The target is DNA-directed RNA polymerases I, II, and III subunit RPABC3.

Target sequence: MSGILFEDMFIVDSTDPGRYNKVCRITGHSSTSKDITITLDINKELFPVQNHDSLTITLASSLGNESSMITSNGSWRPPKPDERSLADDYDYVMYGTVYKFEENADNDKMAVYISFGGLLMRLEGGYRSLSNLKQENAYILIRHYKDN

Starting binder sequence: SFEDDYEFFYRLLDILDRVMERHGGLPTEEALRELAREILRLGREMGMNEGFVRSIITSIIEAILAGEEDVVDFNVYTPRRR

Modelled complex:
Amino acid sequence: MSGILFEDMFIVDSTDPGRYNKVCRITGHSSTSKDITITLDINKELFPVQNHDSLTITLASSLGNESSMITSNGSWRPPKPDERSLADDYDYVMYGTVYKFEENADNDKMAVYISFGGLLMRLEGGYRSLSNLKQENAYILIRHYKDN
Amino acid sequence: SFEDDYEFFYRLLDILDRVMERHGGLPTEEALRELAREILRLGREMGMNEGFVRSIITSIIEAILAGEEDVVDFNVYTPRRR
Repeated sequence: MSGILFEDMFIVDSTDPGRYNKVCRITGHSSTSKDITITLDINKELFPVQNHDSLTITLASSLGNESSMITSNGSWRPPKPDERSLADDYDYVMYGTVYKFEENADNDKMAVYISFGGLLMRLEGGYRSLSNLKQENAYILIRHYKDN
Repeated sequence: SFEDDYEFFYRLLDILDRVMERHGGLPTEEALRELAREILRLGREMGMNEGFVRSIITSIIEAILAGEEDVVDFNVYTPRRR
């Protein structure tokens, strides 16, 4: 929990299968924050998404067991089945590099760009909502919420 | 632009396919060096940030050496939440 940098609920506005068979690009908007939007590539075979789905999306600097998840070469590995972590509360997790920030001083907006091994994210919103994402690496953690 | 970033990734996968095919699918030192050179060249041609391009090269090489057949799955994990 102490590693959480951003958390919000998004409504999926569109899904686009893109150019790669396993990949789907989704766009969505925050249901709780008026100015926050996301564009995100996902592996649609592992995490199917439909328009109008509600997703909880969390960005975190750590899962709570970081030393056991980084190999001796500094490479990331997924948690083992018996390891408890922040990921246990979610359906889909990616590890990535924050590679670009865009800030617009005129309206206090920013965009954060993350590459999860080539699956891209652009998260746009108010500076106060997104400034904690000025880090080198992050996990994205997503769960489906489908309720009446 | 974000579309330019996406185009870079698409062309990167094409480079990966061509280089690995030329080397018979074998991750030899020569194959990996050629891969790195071609991706760096693409990044310069498209105006990509060099640090970003190098981090992607590292991820791909590590995935190849770990035996991952689909590079786009290397950093993805689906925990079972039940």

All structures and binding effects described here are computed by a model, not measured.

The first trial, Y10D, leaves predicted binding about the same. In the binder's first helix, Tyr10 rests against target Arg19. Aspartate instead makes a backbone hydrogen bond with that residue and a salt bridge with target Arg25. The new polar contacts may only offset the lost packing, and the starting design remains the parent sequence.

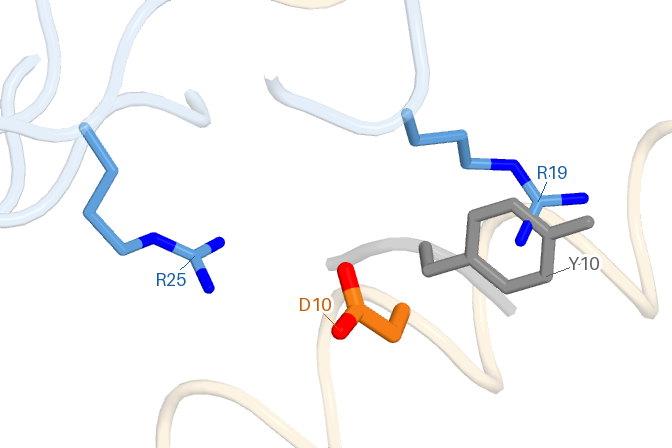
Y10D is shown with the old side chain in gray, the new one in orange, and target Arg19 and Arg25 in blue. Dashes in these pictures mark polar contacts in a single prediction; the description keeps to bonds found in a majority of the models.

With D70E, the modelled interface deteriorates, and the substitution is dropped. Binder loop residue Asp70 lies against target Lys22 and forms a salt bridge with it. Glutamate preserves the charge, but the model cannot place this variant reliably, so its contacts offer no explanation.

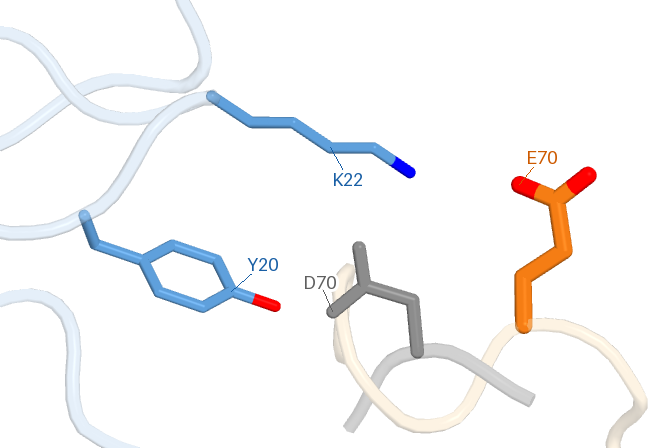
The D70E variant is overlaid on the parent's pose beside target Tyr20 and Lys22.

D5E+R81W has no appreciable effect on predicted binding and is not kept. In the first helix, Glu5 reproduces the aspartate's hydrogen bond and packing with target Tyr99 and its salt bridge to target Lys100. Near the binder's C-terminus, residue 81 only grazes target Asp91, whether it is arginine or tryptophan.

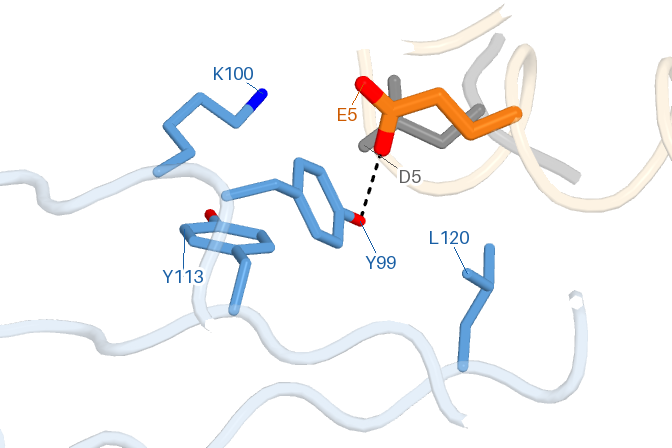
D5E is shown with target Tyr99, Lys100, Tyr113 and Leu120.

S55T, in the binder's third helix, leaves the modelled interface much as it was. Serine and threonine both make only marginal contact with target Thr97, so the added methyl group appears to contribute little. The parent sequence stands.

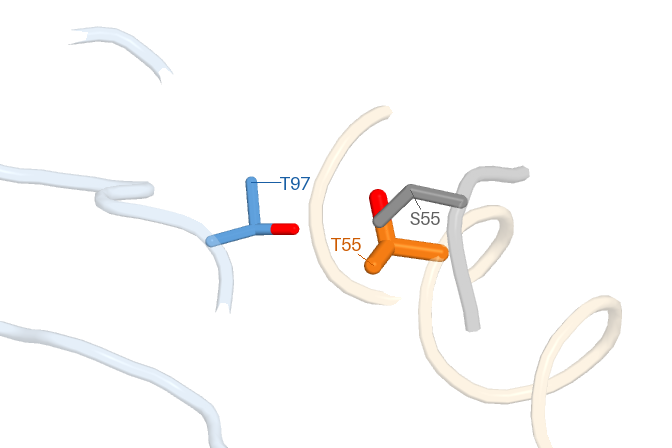
S55T is drawn next to target Thr97.

The Y77W variant is predicted to bind far more tightly. In the binder's C-terminal loop, Tyr77 contacts target Pro78, Pro79 and Val93. Tryptophan keeps the backbone hydrogen bond to Val93 and spreads across target Leu63, Trp76, Pro79, Ala87, Val93 and Tyr139, while binder Phe74 picks up the contact with target Pro78. The larger indole ring probably fills this mostly hydrophobic pocket more completely. Y77W enters the parent sequence.

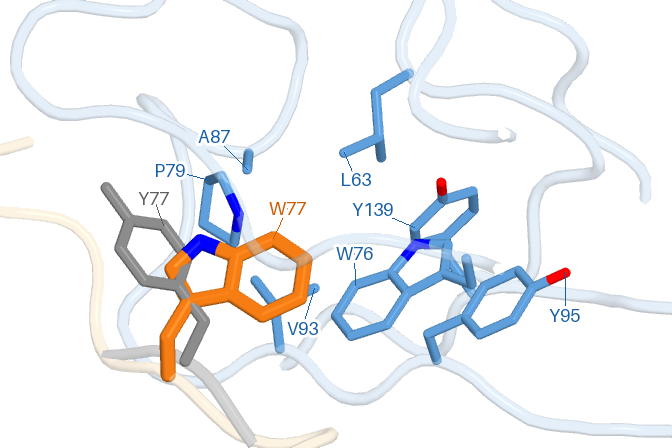
Y77W is shown among target Leu63, Trp76, Pro79, Ala87, Val93 and Tyr139.

With Y6R, the modelled interface improves. Tyr6, in the first helix, lies against target Arg25. Arginine maintains that contact and adds a salt bridge to target Asp16. This pairing seems to outweigh both the nearby positive charge of Arg25 and the loss of the salt bridge between binder Asp5 and target Lys100. The substitution is carried forward.

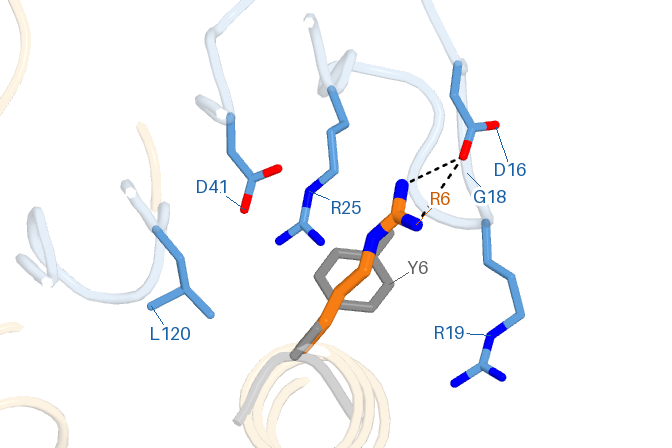
Y6R appears with target residues including Asp16, Arg19 and Arg25.

F52Y makes the design far less likely to bind, by the model, and is discarded. At this third-helix position, either ring sits against target Tyr99, Ser115 and Leu120, so the contacts do not account for the difference. One possibility is that the added hydroxyl is buried without a hydrogen-bond partner.

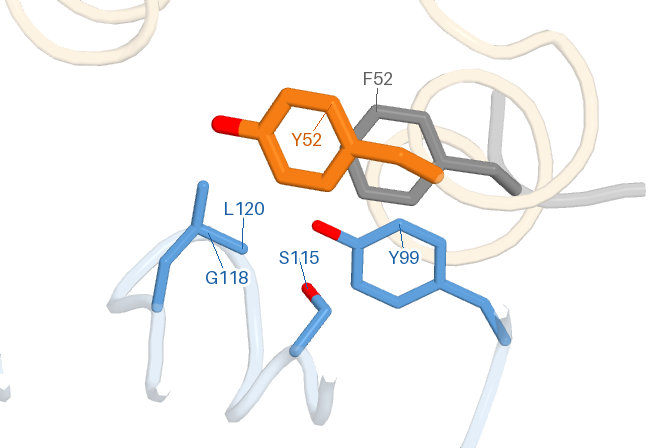
F52Y is shown with target Tyr99, Ser115, Gly118 and Leu120.

The G51L variant is predicted to bind more tightly. Gly51, in the third helix, has no persistent contact with the target, whereas leucine reaches Thr97 and Tyr99 on a target strand. Binder Asn49 also gains a hydrogen bond to the backbone of that tyrosine. Covering the strand with a nonpolar side chain plausibly supplies the benefit, and Leu51 joins the parent sequence.

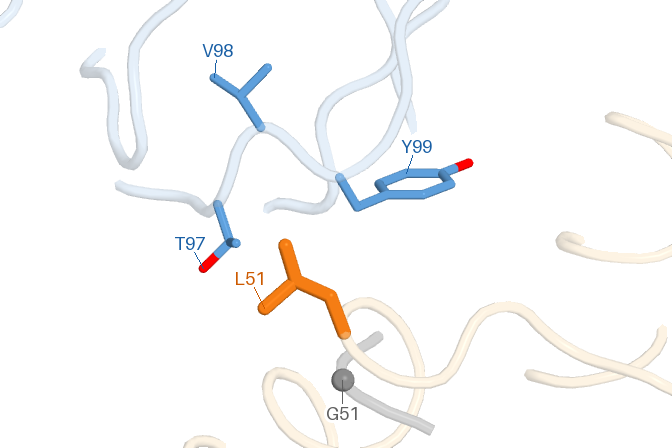
G51L is drawn beside target Thr97, Val98 and Tyr99.

F52L produces little change in predicted binding. Leucine stays in contact with target Tyr99 but no longer reaches target Ser115 or Leu120, which suggests that a smaller nonpolar side chain suffices here. The parent sequence keeps Phe52.

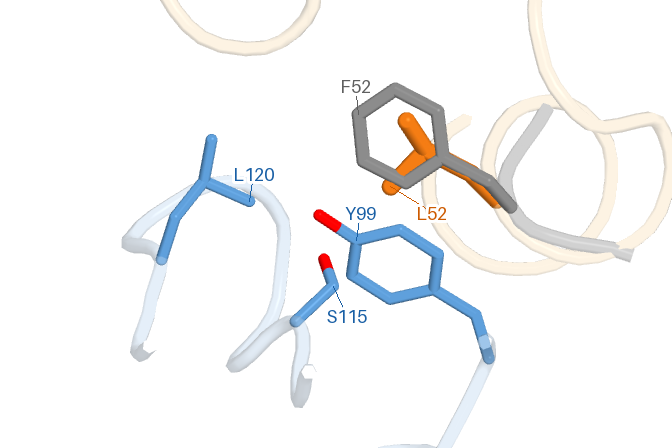
F52L is shown with target Tyr99, Ser115 and Leu120.

With F52L+S55D, the modelled interface deteriorates, and the pair is set aside. Leu52 again touches only target Tyr99. Where binder Ser55 simply rests on target Thr97, aspartate hydrogen-bonds to target Thr97, Ser115 and the Gly117 backbone, but binder Leu51, Glu62 and Phe74 each lose a contact. Since F52L alone is neutral, Asp55 is the likelier cause, perhaps because these bonds do not repay the cost of partly burying a charge.

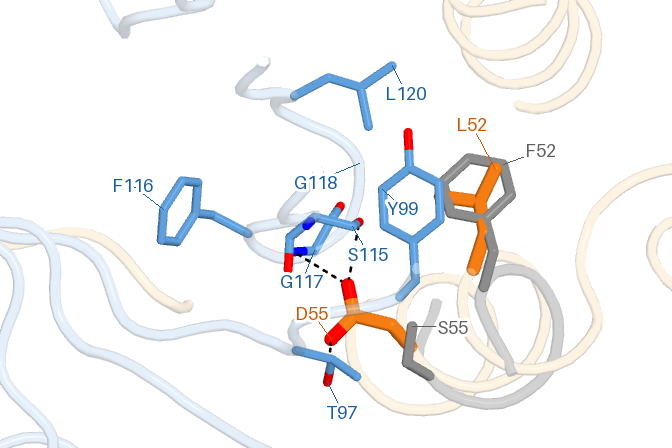
F52L+S55D is shown with target residues including Thr97, Tyr99, Ser115 and Gly117.

The D5V+W77V variant is predicted to bind far more weakly and is rejected. Val77 retains the backbone hydrogen bond to target Val93 but falls short of target Leu63 and Tyr139. Val5 trades the aspartate's hydrogen bond and packing with target Tyr99 for contact with target Leu120, and binder Asn49 and Leu51 also lose interactions with Tyr99. An underfilled pocket would agree with the Y77W result, although this trial does not separate the two substitutions.

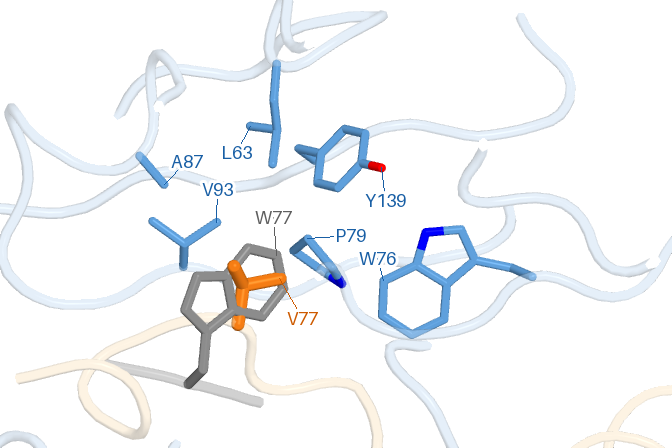
W77V appears among target Leu63, Trp76, Pro79, Ala87, Val93 and Tyr139.

D5W+F9N leaves the design much less likely to bind, by the model, and is not adopted. In the parent's first helix, Asp5 hydrogen-bonds to target Tyr99 and Phe9 lies over target Gly118. The variant has no dependable docked structure. Added bulk at position 5 or lost nonpolar surface at position 9 could each be responsible.

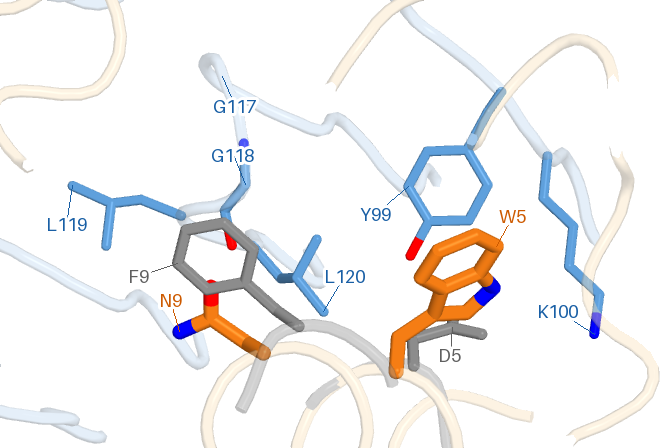
D5W+F9N is drawn with target residues including Tyr99, Lys100, Gly118 and Leu119.

With S55D alone, the binder is predicted to bind more weakly, so Ser55 stays. Aspartate keeps the serine's contact with target Thr97 and adds a hydrogen bond to it. Given that uncharged threonine is tolerated in the earlier trial, the likely liability is a carboxylate that sheds water without finding a positive partner.

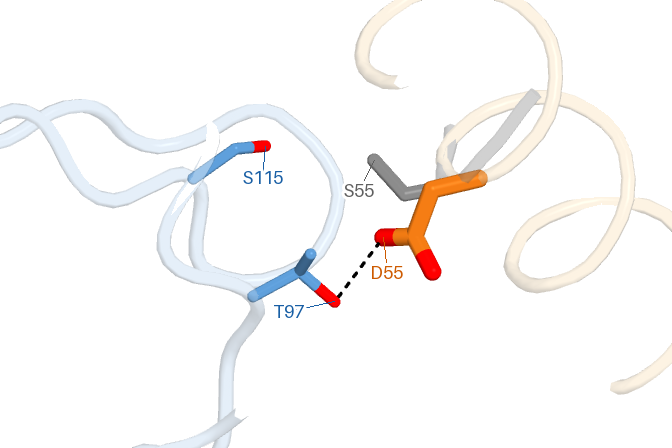
S55D is shown next to target Thr97 and Ser115.

With F52L+I60W, the modelled interface improves. Leu52 once more keeps only the contact with target Tyr99. Further along the third helix, Ile60 makes no lasting target contact, but tryptophan hydrogen-bonds to the backbone of target Gly117, presumably through its indole NH. Binder Phe9 also gains packing against target Tyr20 and Leu119. Because F52L alone is neutral in the same parent sequence, the gain probably comes from Trp60, though it may depend on the pairing. Both substitutions are carried forward.

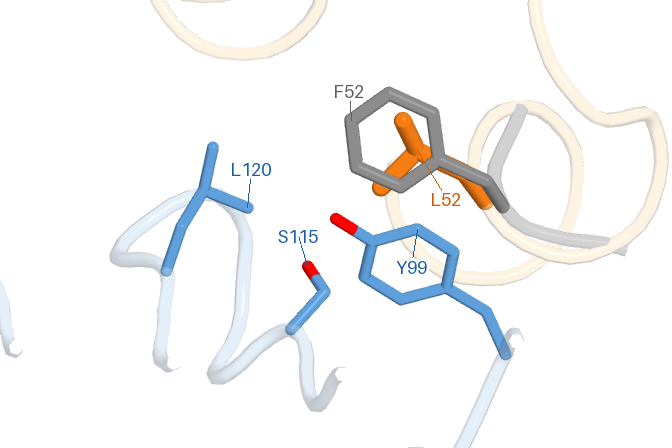
The F52L substitution of this pair is shown with target Tyr99, Ser115 and Leu120.

The E7Q variant is about as likely to bind as the parent sequence, by the model, and is not retained. Glu7, in the first helix, forms a salt bridge with target Arg19, which glutamine merely brushes. The ion pair appears to contribute little, as is common where water competes for the charges.

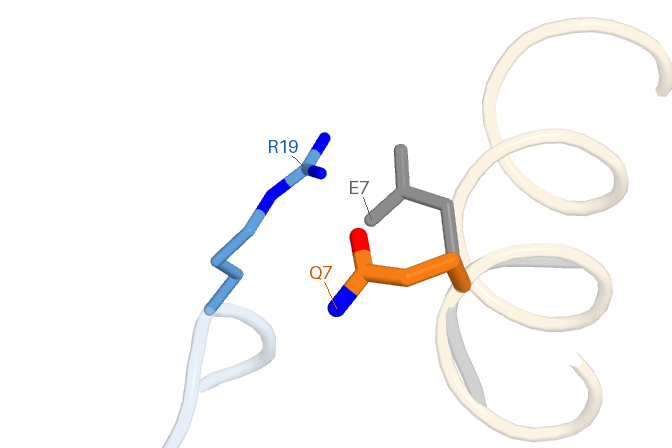
E7Q is drawn beside target Arg19.

N75I+R82I weakens predicted binding, and neither substitution is kept. Binder loop residue Asn75 hydrogen-bonds to the backbone of target Tyr95 through both its main chain and its side chain. Isoleucine gives up those bonds and lies against target Met94, Phe116, Gly117 and Leu119, while several other binder contacts shift. Binder residue 82 has no stable target contact in either form. Lost pairing with the target strand is a plausible cause, but N75I is not tested alone.

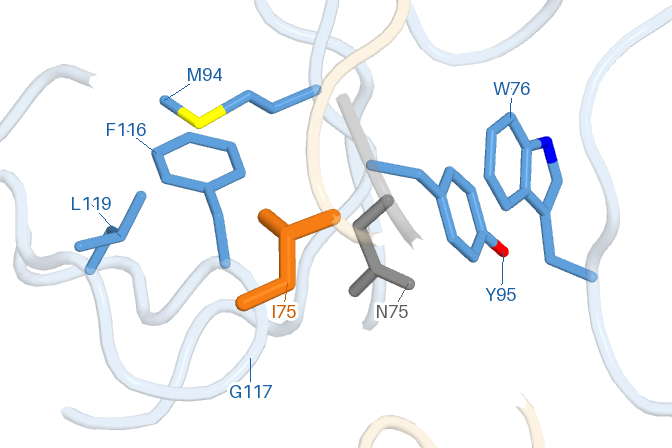
N75I is shown with target residues including Met94, Tyr95, Phe116 and Leu119.

With D73N, the modelled interface holds steady. Binder loop residue Asp73 forms a salt bridge with target Lys22 and a hydrogen bond with target Asn43. Asparagine preserves only the hydrogen bond, suggesting that the charge is dispensable. The parent sequence is unchanged.

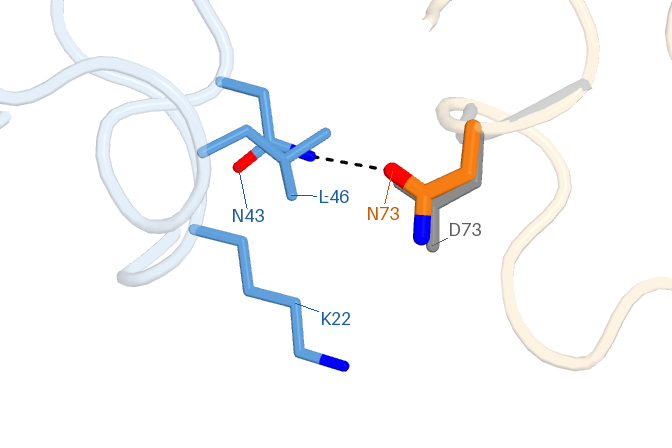
D73N appears with target Lys22, Asn43 and Leu46.

D70N+R80A makes little difference to predicted binding and is not taken forward. Asn70 keeps the aspartate's hydrogen bond to target Tyr20 and still touches target Lys22, without the salt bridge. Ala80 loses the arginine's bonds to target Asp91 and the Asp89 backbone, but also removes a positive charge near target Arg143. These loop interactions may be minor, or their losses and gains may cancel.

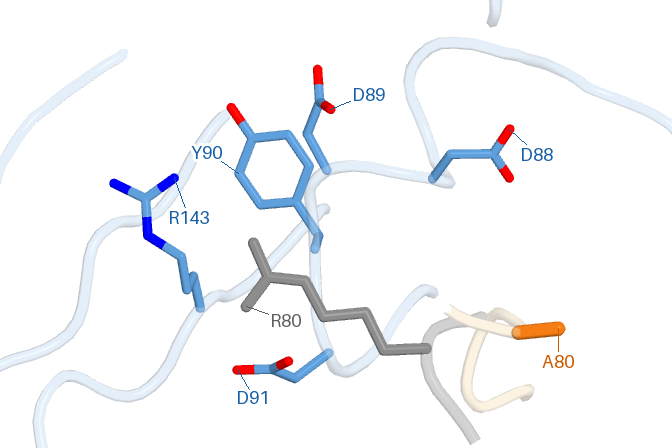
R80A is shown with target residues including Asp89, Asp91 and Arg143.

The best design overall carries Y6R+G51L+F52L+I60W+Y77W. Its interface is modelled with confidence, and it is predicted to bind far more tightly than the starting design.

Final binder sequence: SFEDDREFFYRLLDILDRVMERHGGLPTEEALRELAREILRLGREMGMNELLVRSIITSWIEAILAGEEDVVDFNVWTPRRR

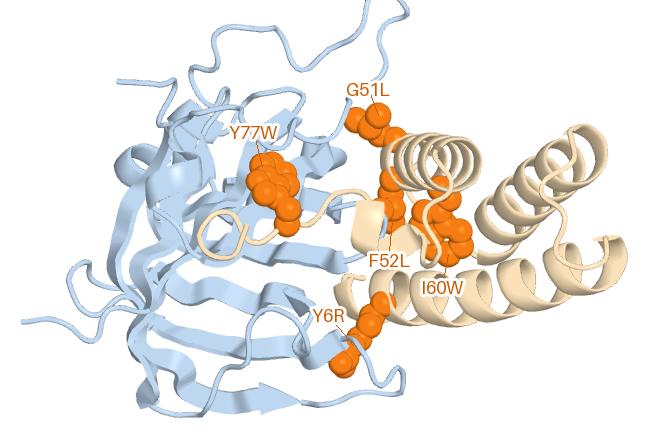
The whole final complex is shown with the target in pale blue, the binder in pale orange, and side chains that differ from the start as orange spheres.

For this target, the predictions favor a binder that combines hydrophobic packing with hydrogen bonds to the target backbone. The strongest preference is for a large aromatic side chain at binder position 77, where tryptophan spans the pocket formed by target Leu63, Trp76, Pro79, Val93 and Tyr139. The same loop pairs with a target strand, binder Asn75 with target Tyr95 and binder Trp77 with target Val93, and this arrangement appears worth preserving.

In the binder's third helix, the predictions favor leucine at position 51 and leucine or phenylalanine at 52, both against target Tyr99. They also favor a small uncharged residue at 55 and, alongside Leu52, tryptophan at 60 within reach of the target Gly117 backbone. In the first helix, arginine is preferred to tyrosine at position 6, near target Asp16. Binder Phe2, Asp5 and Phe9 also sit in the interface, although their individual contributions are not established. The salt bridges from binder positions 7, 70, 73 and 80 appear to matter less.

The predictions argue against tyrosine at binder position 52, aspartate at 55 and glutamate at 70. They also disfavor the combinations that shrink Trp77 or Phe9 while placing a hydrophobic residue at position 5, and the one that trades the backbone bonds of Asn75 for nonpolar contact.